Student: The target is a DUF2383 domain-containing protein from Desulfobacter.

Target sequence: MDKKRTLKTLDQLIQLETKAVRTYDQALETVTDSVIRAQLEDLKARHADHAEQLSSEVLKMANEMIAKHWDAITSAALREPLPDCGPKIRIVANG

Starting nanobody, numbered sequentially along the chain: QVQLVESGGGLVQPGRSLRLSCAASGYISPGAMRAWYRQAPGKQRELVASISFLGGTDYADSVKGRFTISRDNGKNTVYLQMNSLKPEDTAVYYCNVEFYDYWGQGTQVTVSS

Predicted starting complex, target first:
Amino acid sequence: MDKKRTLKTLDQLIQLETKAVRTYDQALETVTDSVIRAQLEDLKARHADHAEQLSSEVLKMANEMIAKHWDAITSAALREPLPDCGPKIRIVANG
Amino acid sequence: QVQLVESGGGLVQPGRSLRLSCAASGYISPGAMRAWYRQAPGKQRELVASISFLGGTDYADSVKGRFTISRDNGKNTVYLQMNSLKPEDTAVYYCNVEFYDYWGQGTQVTVSS
């Protein structure tokens, strides 16, 4: 199993769920019908729950990756730049 | 729980740059999105930029090309580089962990000649 690819997919899904929550918040700024507002709040909460569940899976995978490199060092597996994701993140505390 | 401390705000002239930092103490799930929001007097708080664990970013249209969010997971710190500042960027800037109600105290940025 390609844990690095799975982690990237989970990260992308979290971004999508987050954007969905923001979209429901924007809709709630203009919708006044109380029944429709309740439905939008429920959908927003479901997307937020999905983001939390996905974040838990990211934590599990991050812990597994750290455990596999335990005797090497603390978080060296996460030190590499993320060439496909974003140029501005440094994953390991190296200053 | 988690404490977030923003720093780097100040008074600057239009066209100048500032770099904000958000240091976190305590545990933040690696999957959680980190974000900068801002609130000008009399306005609602708005998203400025967000960044995922692996570096995926999103920006408000008003700041695209001028602001850059970044994170250093080893230092548990998120940054906002703000270039080509305009008077319209004047606000209190807050860092946040999305979906967790963790907010800092904010740092004032004032862009004025």

Tutor: All the structures and outcomes here are predictions from models, untested by experiment.

Student: The first step is L54->R in the binder's CDR2. The leucine rests against target L7, K8 and D11, and its backbone hydrogen-bonds to D11. How would binding shift?

Tutor: It would likely weaken sharply. No reliable binding arrangement emerges. Leucine probably suits the greasy surface of L7 and the stem of K8, where arginine brings an unwelcome charge. The starting design remains the reference.

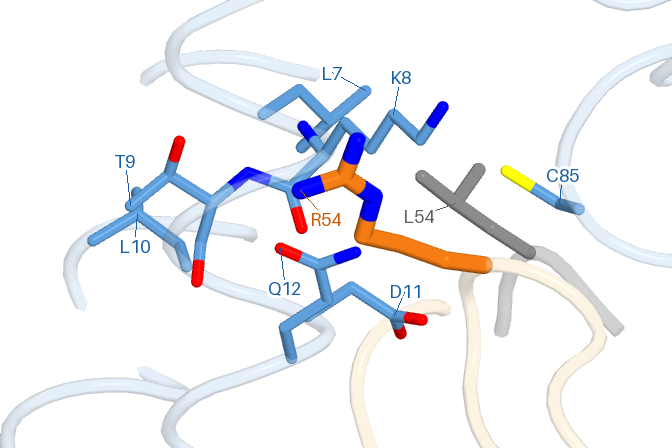
L54->R near target L7, K8 and D11, with the old side chain gray, the new one orange and target residues blue. Each close-up shows one of several predicted models, with close polar atoms joined by dashes; some don't hold up in repeat predictions, and the text doesn't count them.

Student: Next come Y27->I in CDR1 and S52->H in CDR2. Y27 touches target L59, while S52 hydrogen-bonds to D11 and Q15. How does the pair affect binding?

Tutor: It severely erodes predicted binding, and the binder cannot be placed with confidence. Histidine may be too bulky for the serine's spot, but this step cannot separate the two changes.

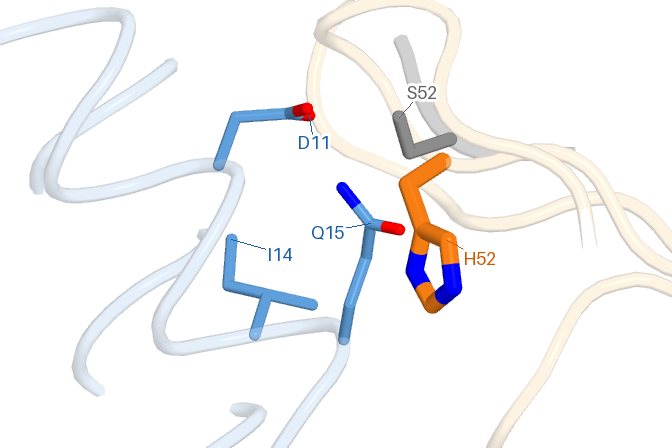
S52->H beside target D11, I14 and Q15.

Student: Binder F53, in CDR2, hydrogen-bonds to target D11 through its backbone. Would F53->V bind better or worse than the reference?

Tutor: Worse, by prediction, with no dependable docking. Valine keeps the same backbone atoms, so that bond alone doesn't explain it. Perhaps the ring helps seat the loop.

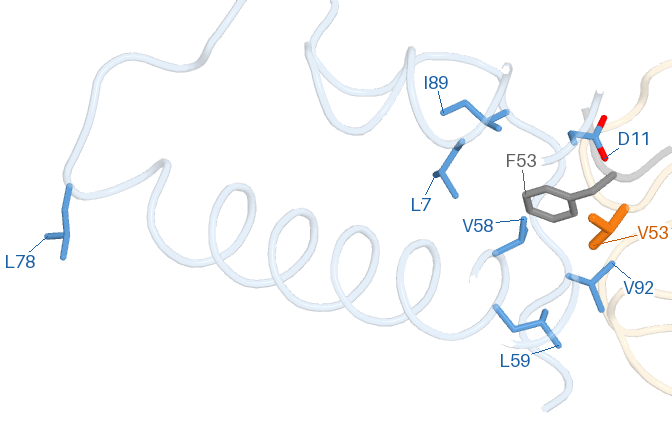
F53->V with target L7, D11, V58 and L59.

Student: In CDR3, Y100 only grazes target E52 and S55. Does Y100->D gain or lose affinity?

Tutor: It is expected to lose affinity. Its placement is uncertain, but a negative charge near E52 would plausibly be repelled.

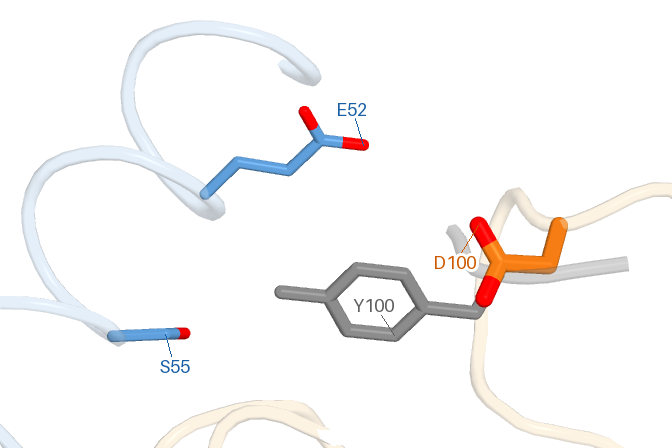
Y100->D near target E52 and S55.

Student: Take M33->P in CDR1 with D101->N in CDR3. M33 lies against target I14, Q15 and T18, and D101 has no lasting contact. What happens to binding?

Tutor: It would probably not shift. P33 touches only I14, N101 still makes no stable contact, and the binder moves, losing the hydrogen bond from its S52 to Q15. Those losses seem tolerable here, but the reference stays.

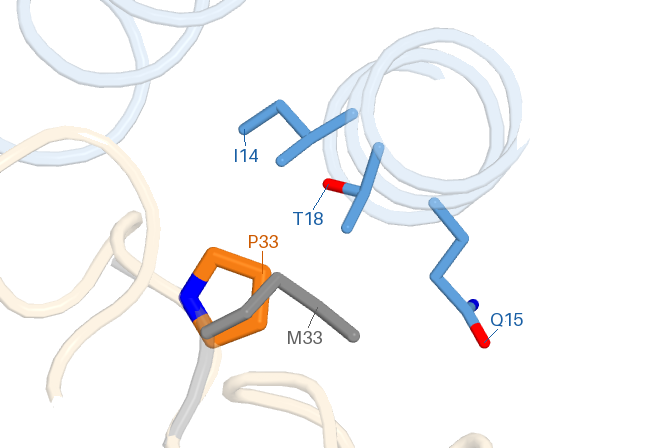
M33->P beside target I14, Q15 and T18.

Student: How does Y27->S alone affect binding, given the tyrosine's contact with target L59?

Tutor: It leaves predicted binding about as is. The binder repositions and the serine has no consistent partner, so the ring's contact appears dispensable. We keep the reference.

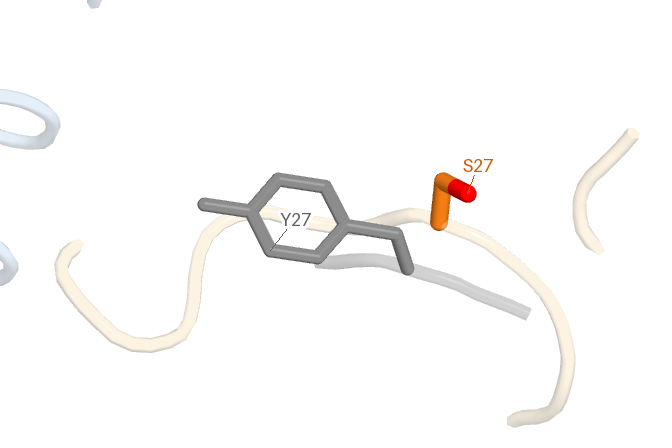
Y27->S, with no target residue close enough to draw.

Student: Now A32->L in CDR1 with G56->S in CDR2. A32 just brushes target S55, and G56 just brushes Q15. Better or worse than the reference?

Tutor: Better, the model predicts, and this becomes the reference. L32 nestles against A51, S55 and I89, while S56 hydrogen-bonds to Q15. As the binder resettles, its S29 bonds to target E52 and its F53 reaches V58. It gives up M33's contact with I14, S52's bond to Q15 and D58's salt bridge to R22. Filling spare room probably helps, though neither change can take the credit yet.

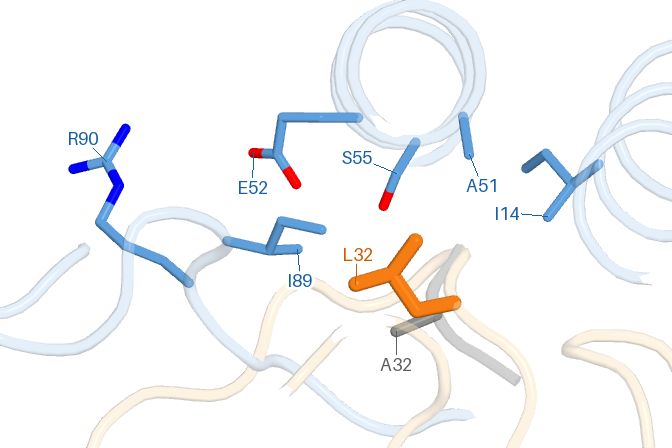
A32->L with target A51, E52, S55 and I89.

Student: In this reference, binder F53 meets target V58 and D11, and Y100 leans on I89. Does combining F53->L and Y100->F gain or lose affinity?

Tutor: It loses a great deal of predicted affinity, and no trustworthy complex forms. The earlier valine result makes me suspect the missing ring at 53, but the tyrosine's lost hydroxyl could also matter.

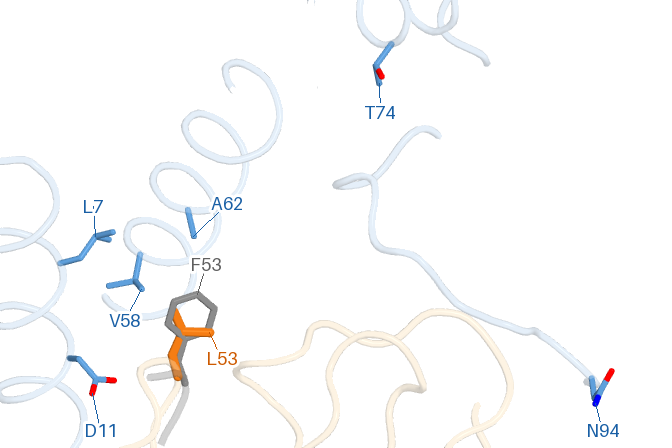
F53->L with target L7, D11, V58 and A62.

Student: How would binding shift with S56->Q, replacing the serine that hydrogen-bonds to target Q15?

Tutor: It would probably hold steady. The binder adjusts, and glutamine only skims D11 and Q15. The serine's bond thus seems to matter little, though S56 stays in the reference.

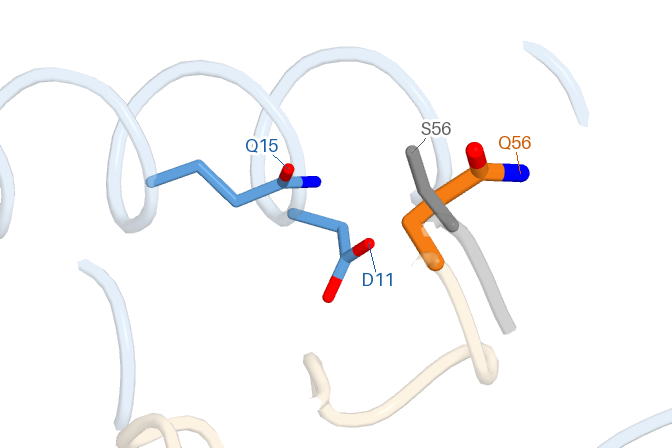
S56->Q near target D11 and Q15.

Student: What does Y100->K do to binding, when the tyrosine sits against target I89?

Tutor: It boosts predicted binding and gives us a new reference. K100 forms a salt bridge with target E52. In the altered fit, L32 adds contact with E52 and a backbone hydrogen bond to S55, while binder S29 and S50 lose their bonds to E52 and R22. Since aspartate here fared worse, complementing E52's charge is the likely benefit.

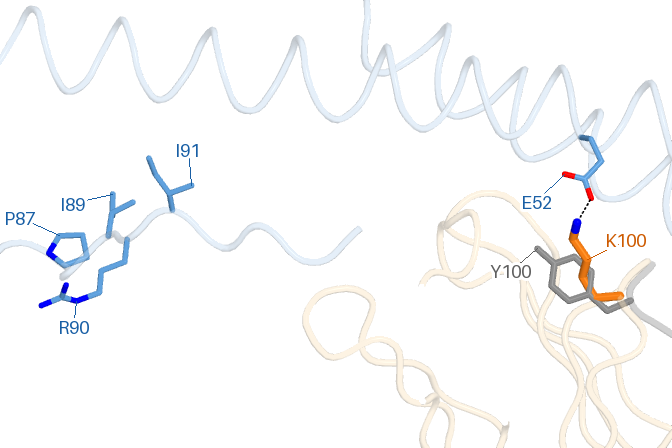
Y100->K with target E52, I89 and I91.

Student: Binder L32 now touches target A51, E52 and S55. Would going back with L32->A be better or worse?

Tutor: Worse than the reference, in the prediction. Alanine keeps the backbone bond to S55, and binder S50 regains its bond to R22, but the side-chain packing disappears. This isolates the leucine, whose bulk against the helix appears useful, so it stays.

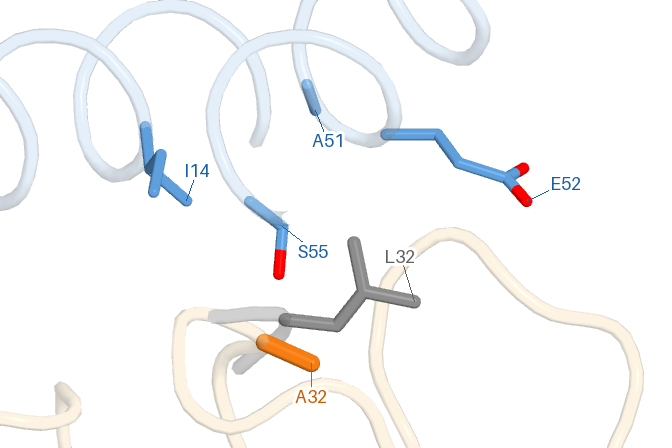
L32->A with target I14, A51, E52 and S55.

Student: In CDR1, P30 rests against target L59. Does P30->S gain or lose affinity?

Tutor: It gains predicted affinity and becomes the reference. The binder settles differently, S30 lies only lightly against S55 and L59, and binder S29 loses a hydrogen bond to S55. The contacts don't explain the gain; perhaps removing the rigid proline lets the loop relax.

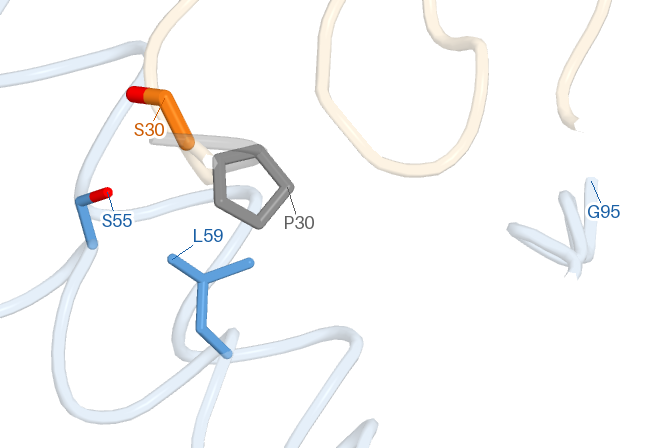
P30->S near target S55 and L59.

Student: E98, in CDR3, touches target T18 and forms a salt bridge with R22. How would binding shift with E98->D?

Tutor: It would likely weaken greatly. D98 holds no lasting contact, and CDR1 slides: S30 meets E52, L32 trades A51 and E52 for V58 and L59, and G31 loses its backbone bond to S55. Aspartate has the same charge but is one carbon shorter, so reach seems decisive.

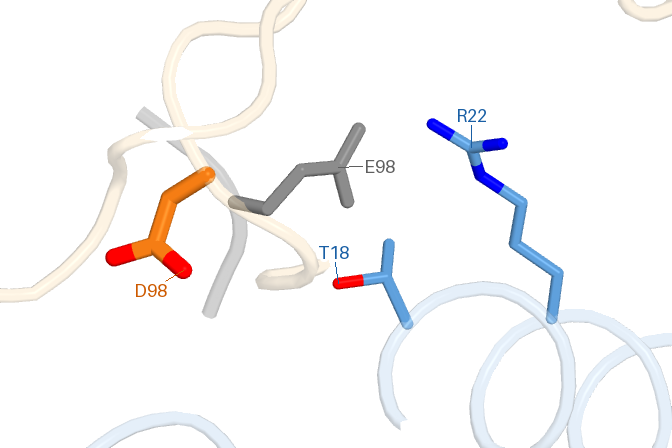
E98->D with target T18 and R22.

Student: Binder S52 hydrogen-bonds to target D11 and sits against Q15. How does S52->L affect binding?

Tutor: It heavily erodes predicted binding, leaving no credible docked structure. Leucine lacks the hydroxyl and probably crowds this polar spot.

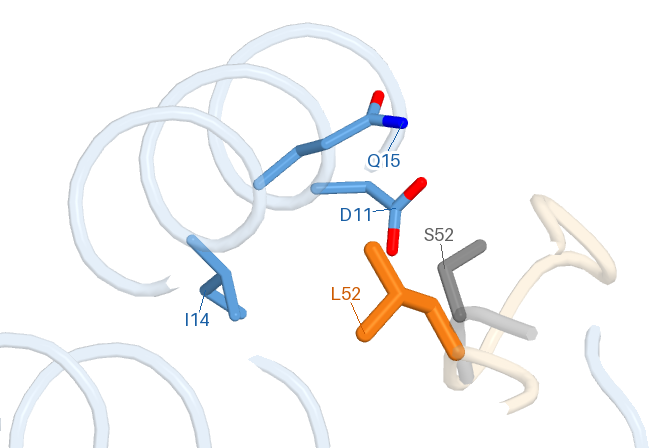
S52->L beside target D11, I14 and Q15.

Student: And would S52->G, at that same site by D11 and Q15, bind better or worse than the reference?

Tutor: Far worse, by prediction, again without a reliable placement. Glycine cannot crowd anything, so size alone is not the explanation. All the replacements point to a need for a small hydroxyl that bonds to D11.

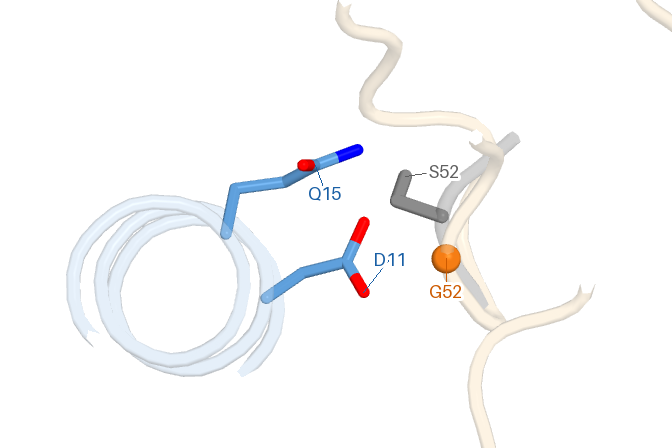
S52->G beside target D11 and Q15.

Student: Consider G31->L in CDR1 with L54->H. G31's backbone bonds to target S55, and L54 lies along L7, K8 and D11. Is affinity gained or lost?

Tutor: Much of it is expected to be lost, and the binding position is unresolved. A side chain at 31 may obstruct the close backbone approach, or histidine may be too polar at 54. Either could be responsible.

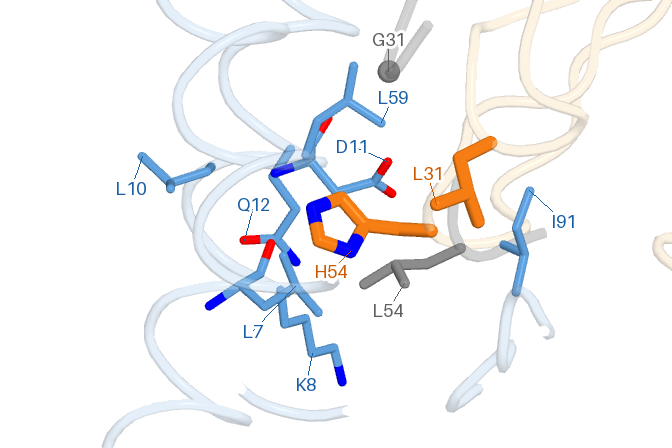
L54->H and G31->L with target L7, K8, D11 and L59.

Student: What about L32->V with F53->L? L32 contacts target A51, E52 and S55, while F53 now covers V58, L59 and A62 and bonds to D11. How would binding shift?

Tutor: It would likely fall steeply. In a displaced arrangement, V32 touches I14 and S55, and L53 hardly reaches D11 and V58. Binder M33 swaps T18 for I14, and the backbone bonds from G31 to S55 and L54 to D11 vanish. Both smaller side chains probably fit less well, though their shares are unclear.

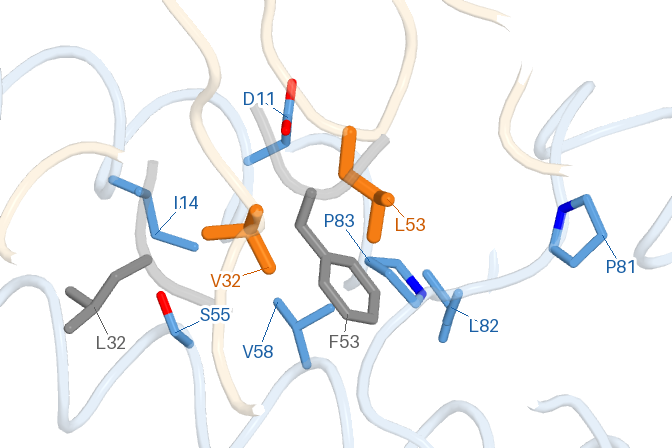
F53->L and L32->V with target D11, I14, S55 and V58.

Student: How does L54->E affect binding, in place of the leucine against target L7, K8 and D11?

Tutor: It strongly erodes predicted binding, with no convincing fit. Glutamate might have paired with K8, but it also neighbors the acidic D11. With both charges faring poorly, this position seems to need nonpolar packing.

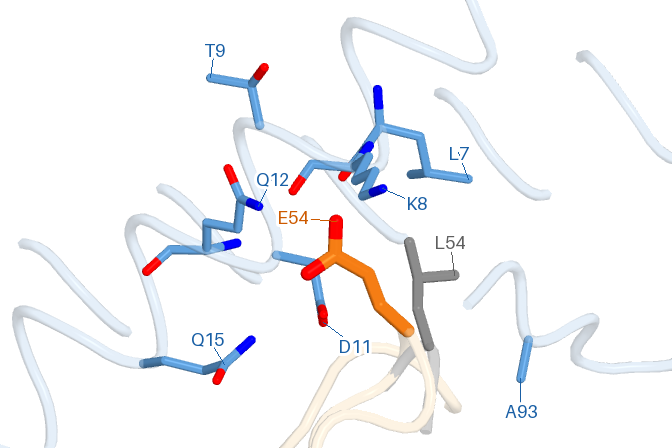
L54->E near target L7, K8, D11 and Q12.

Student: Which design is best overall?

Tutor: The one carrying P30->S, A32->L, G56->S and Y100->K. It is predicted to bind far better than the start, although its modelled interface is only moderately confident.

Its sequence is: QVQLVESGGGLVQPGRSLRLSCAASGYISSGLMRAWYRQAPGKQRELVASISFLGSTDYADSVKGRFTISRDNGKNTVYLQMNSLKPEDTAVYYCNVEFKDYWGQGTQVTVSS

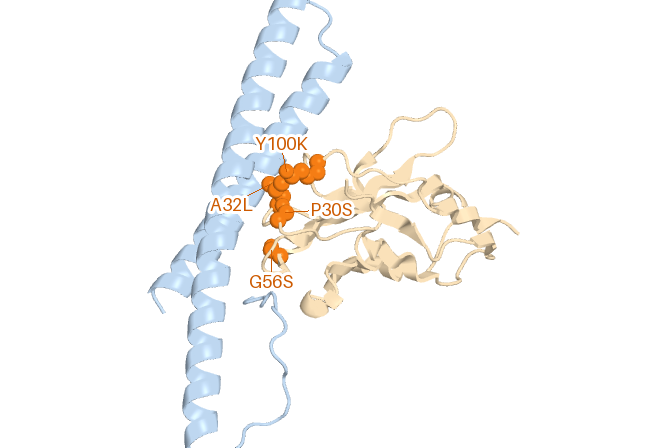
The final complex, with the target pale blue, the binder pale orange and side chains that differ from the start as orange spheres.

Student: So what does this target want from a binder?

Tutor: The predictions favor a CDR2 anchored on target D11: serine at 52 for its hydrogen bond, phenylalanine at 53 over V58, L59 and A62, and leucine at 54 against L7 and K8. In CDR1, they favor leucine at 32 against A51, E52 and S55, and serine over proline at 30, with G31's backbone bonding to S55.

In CDR3, they favor opposite charges with enough reach: glutamate at 98 for target R22 and lysine at 100 for target E52. Between them, F99 covers T18, V21, A48 and A51, though it was never varied. Binder positions 27 and 56 look more forgiving.

They disfavor replacing the serine at 52, putting a charge at 54, shrinking 32, 53 or 98, and placing an acid at 100.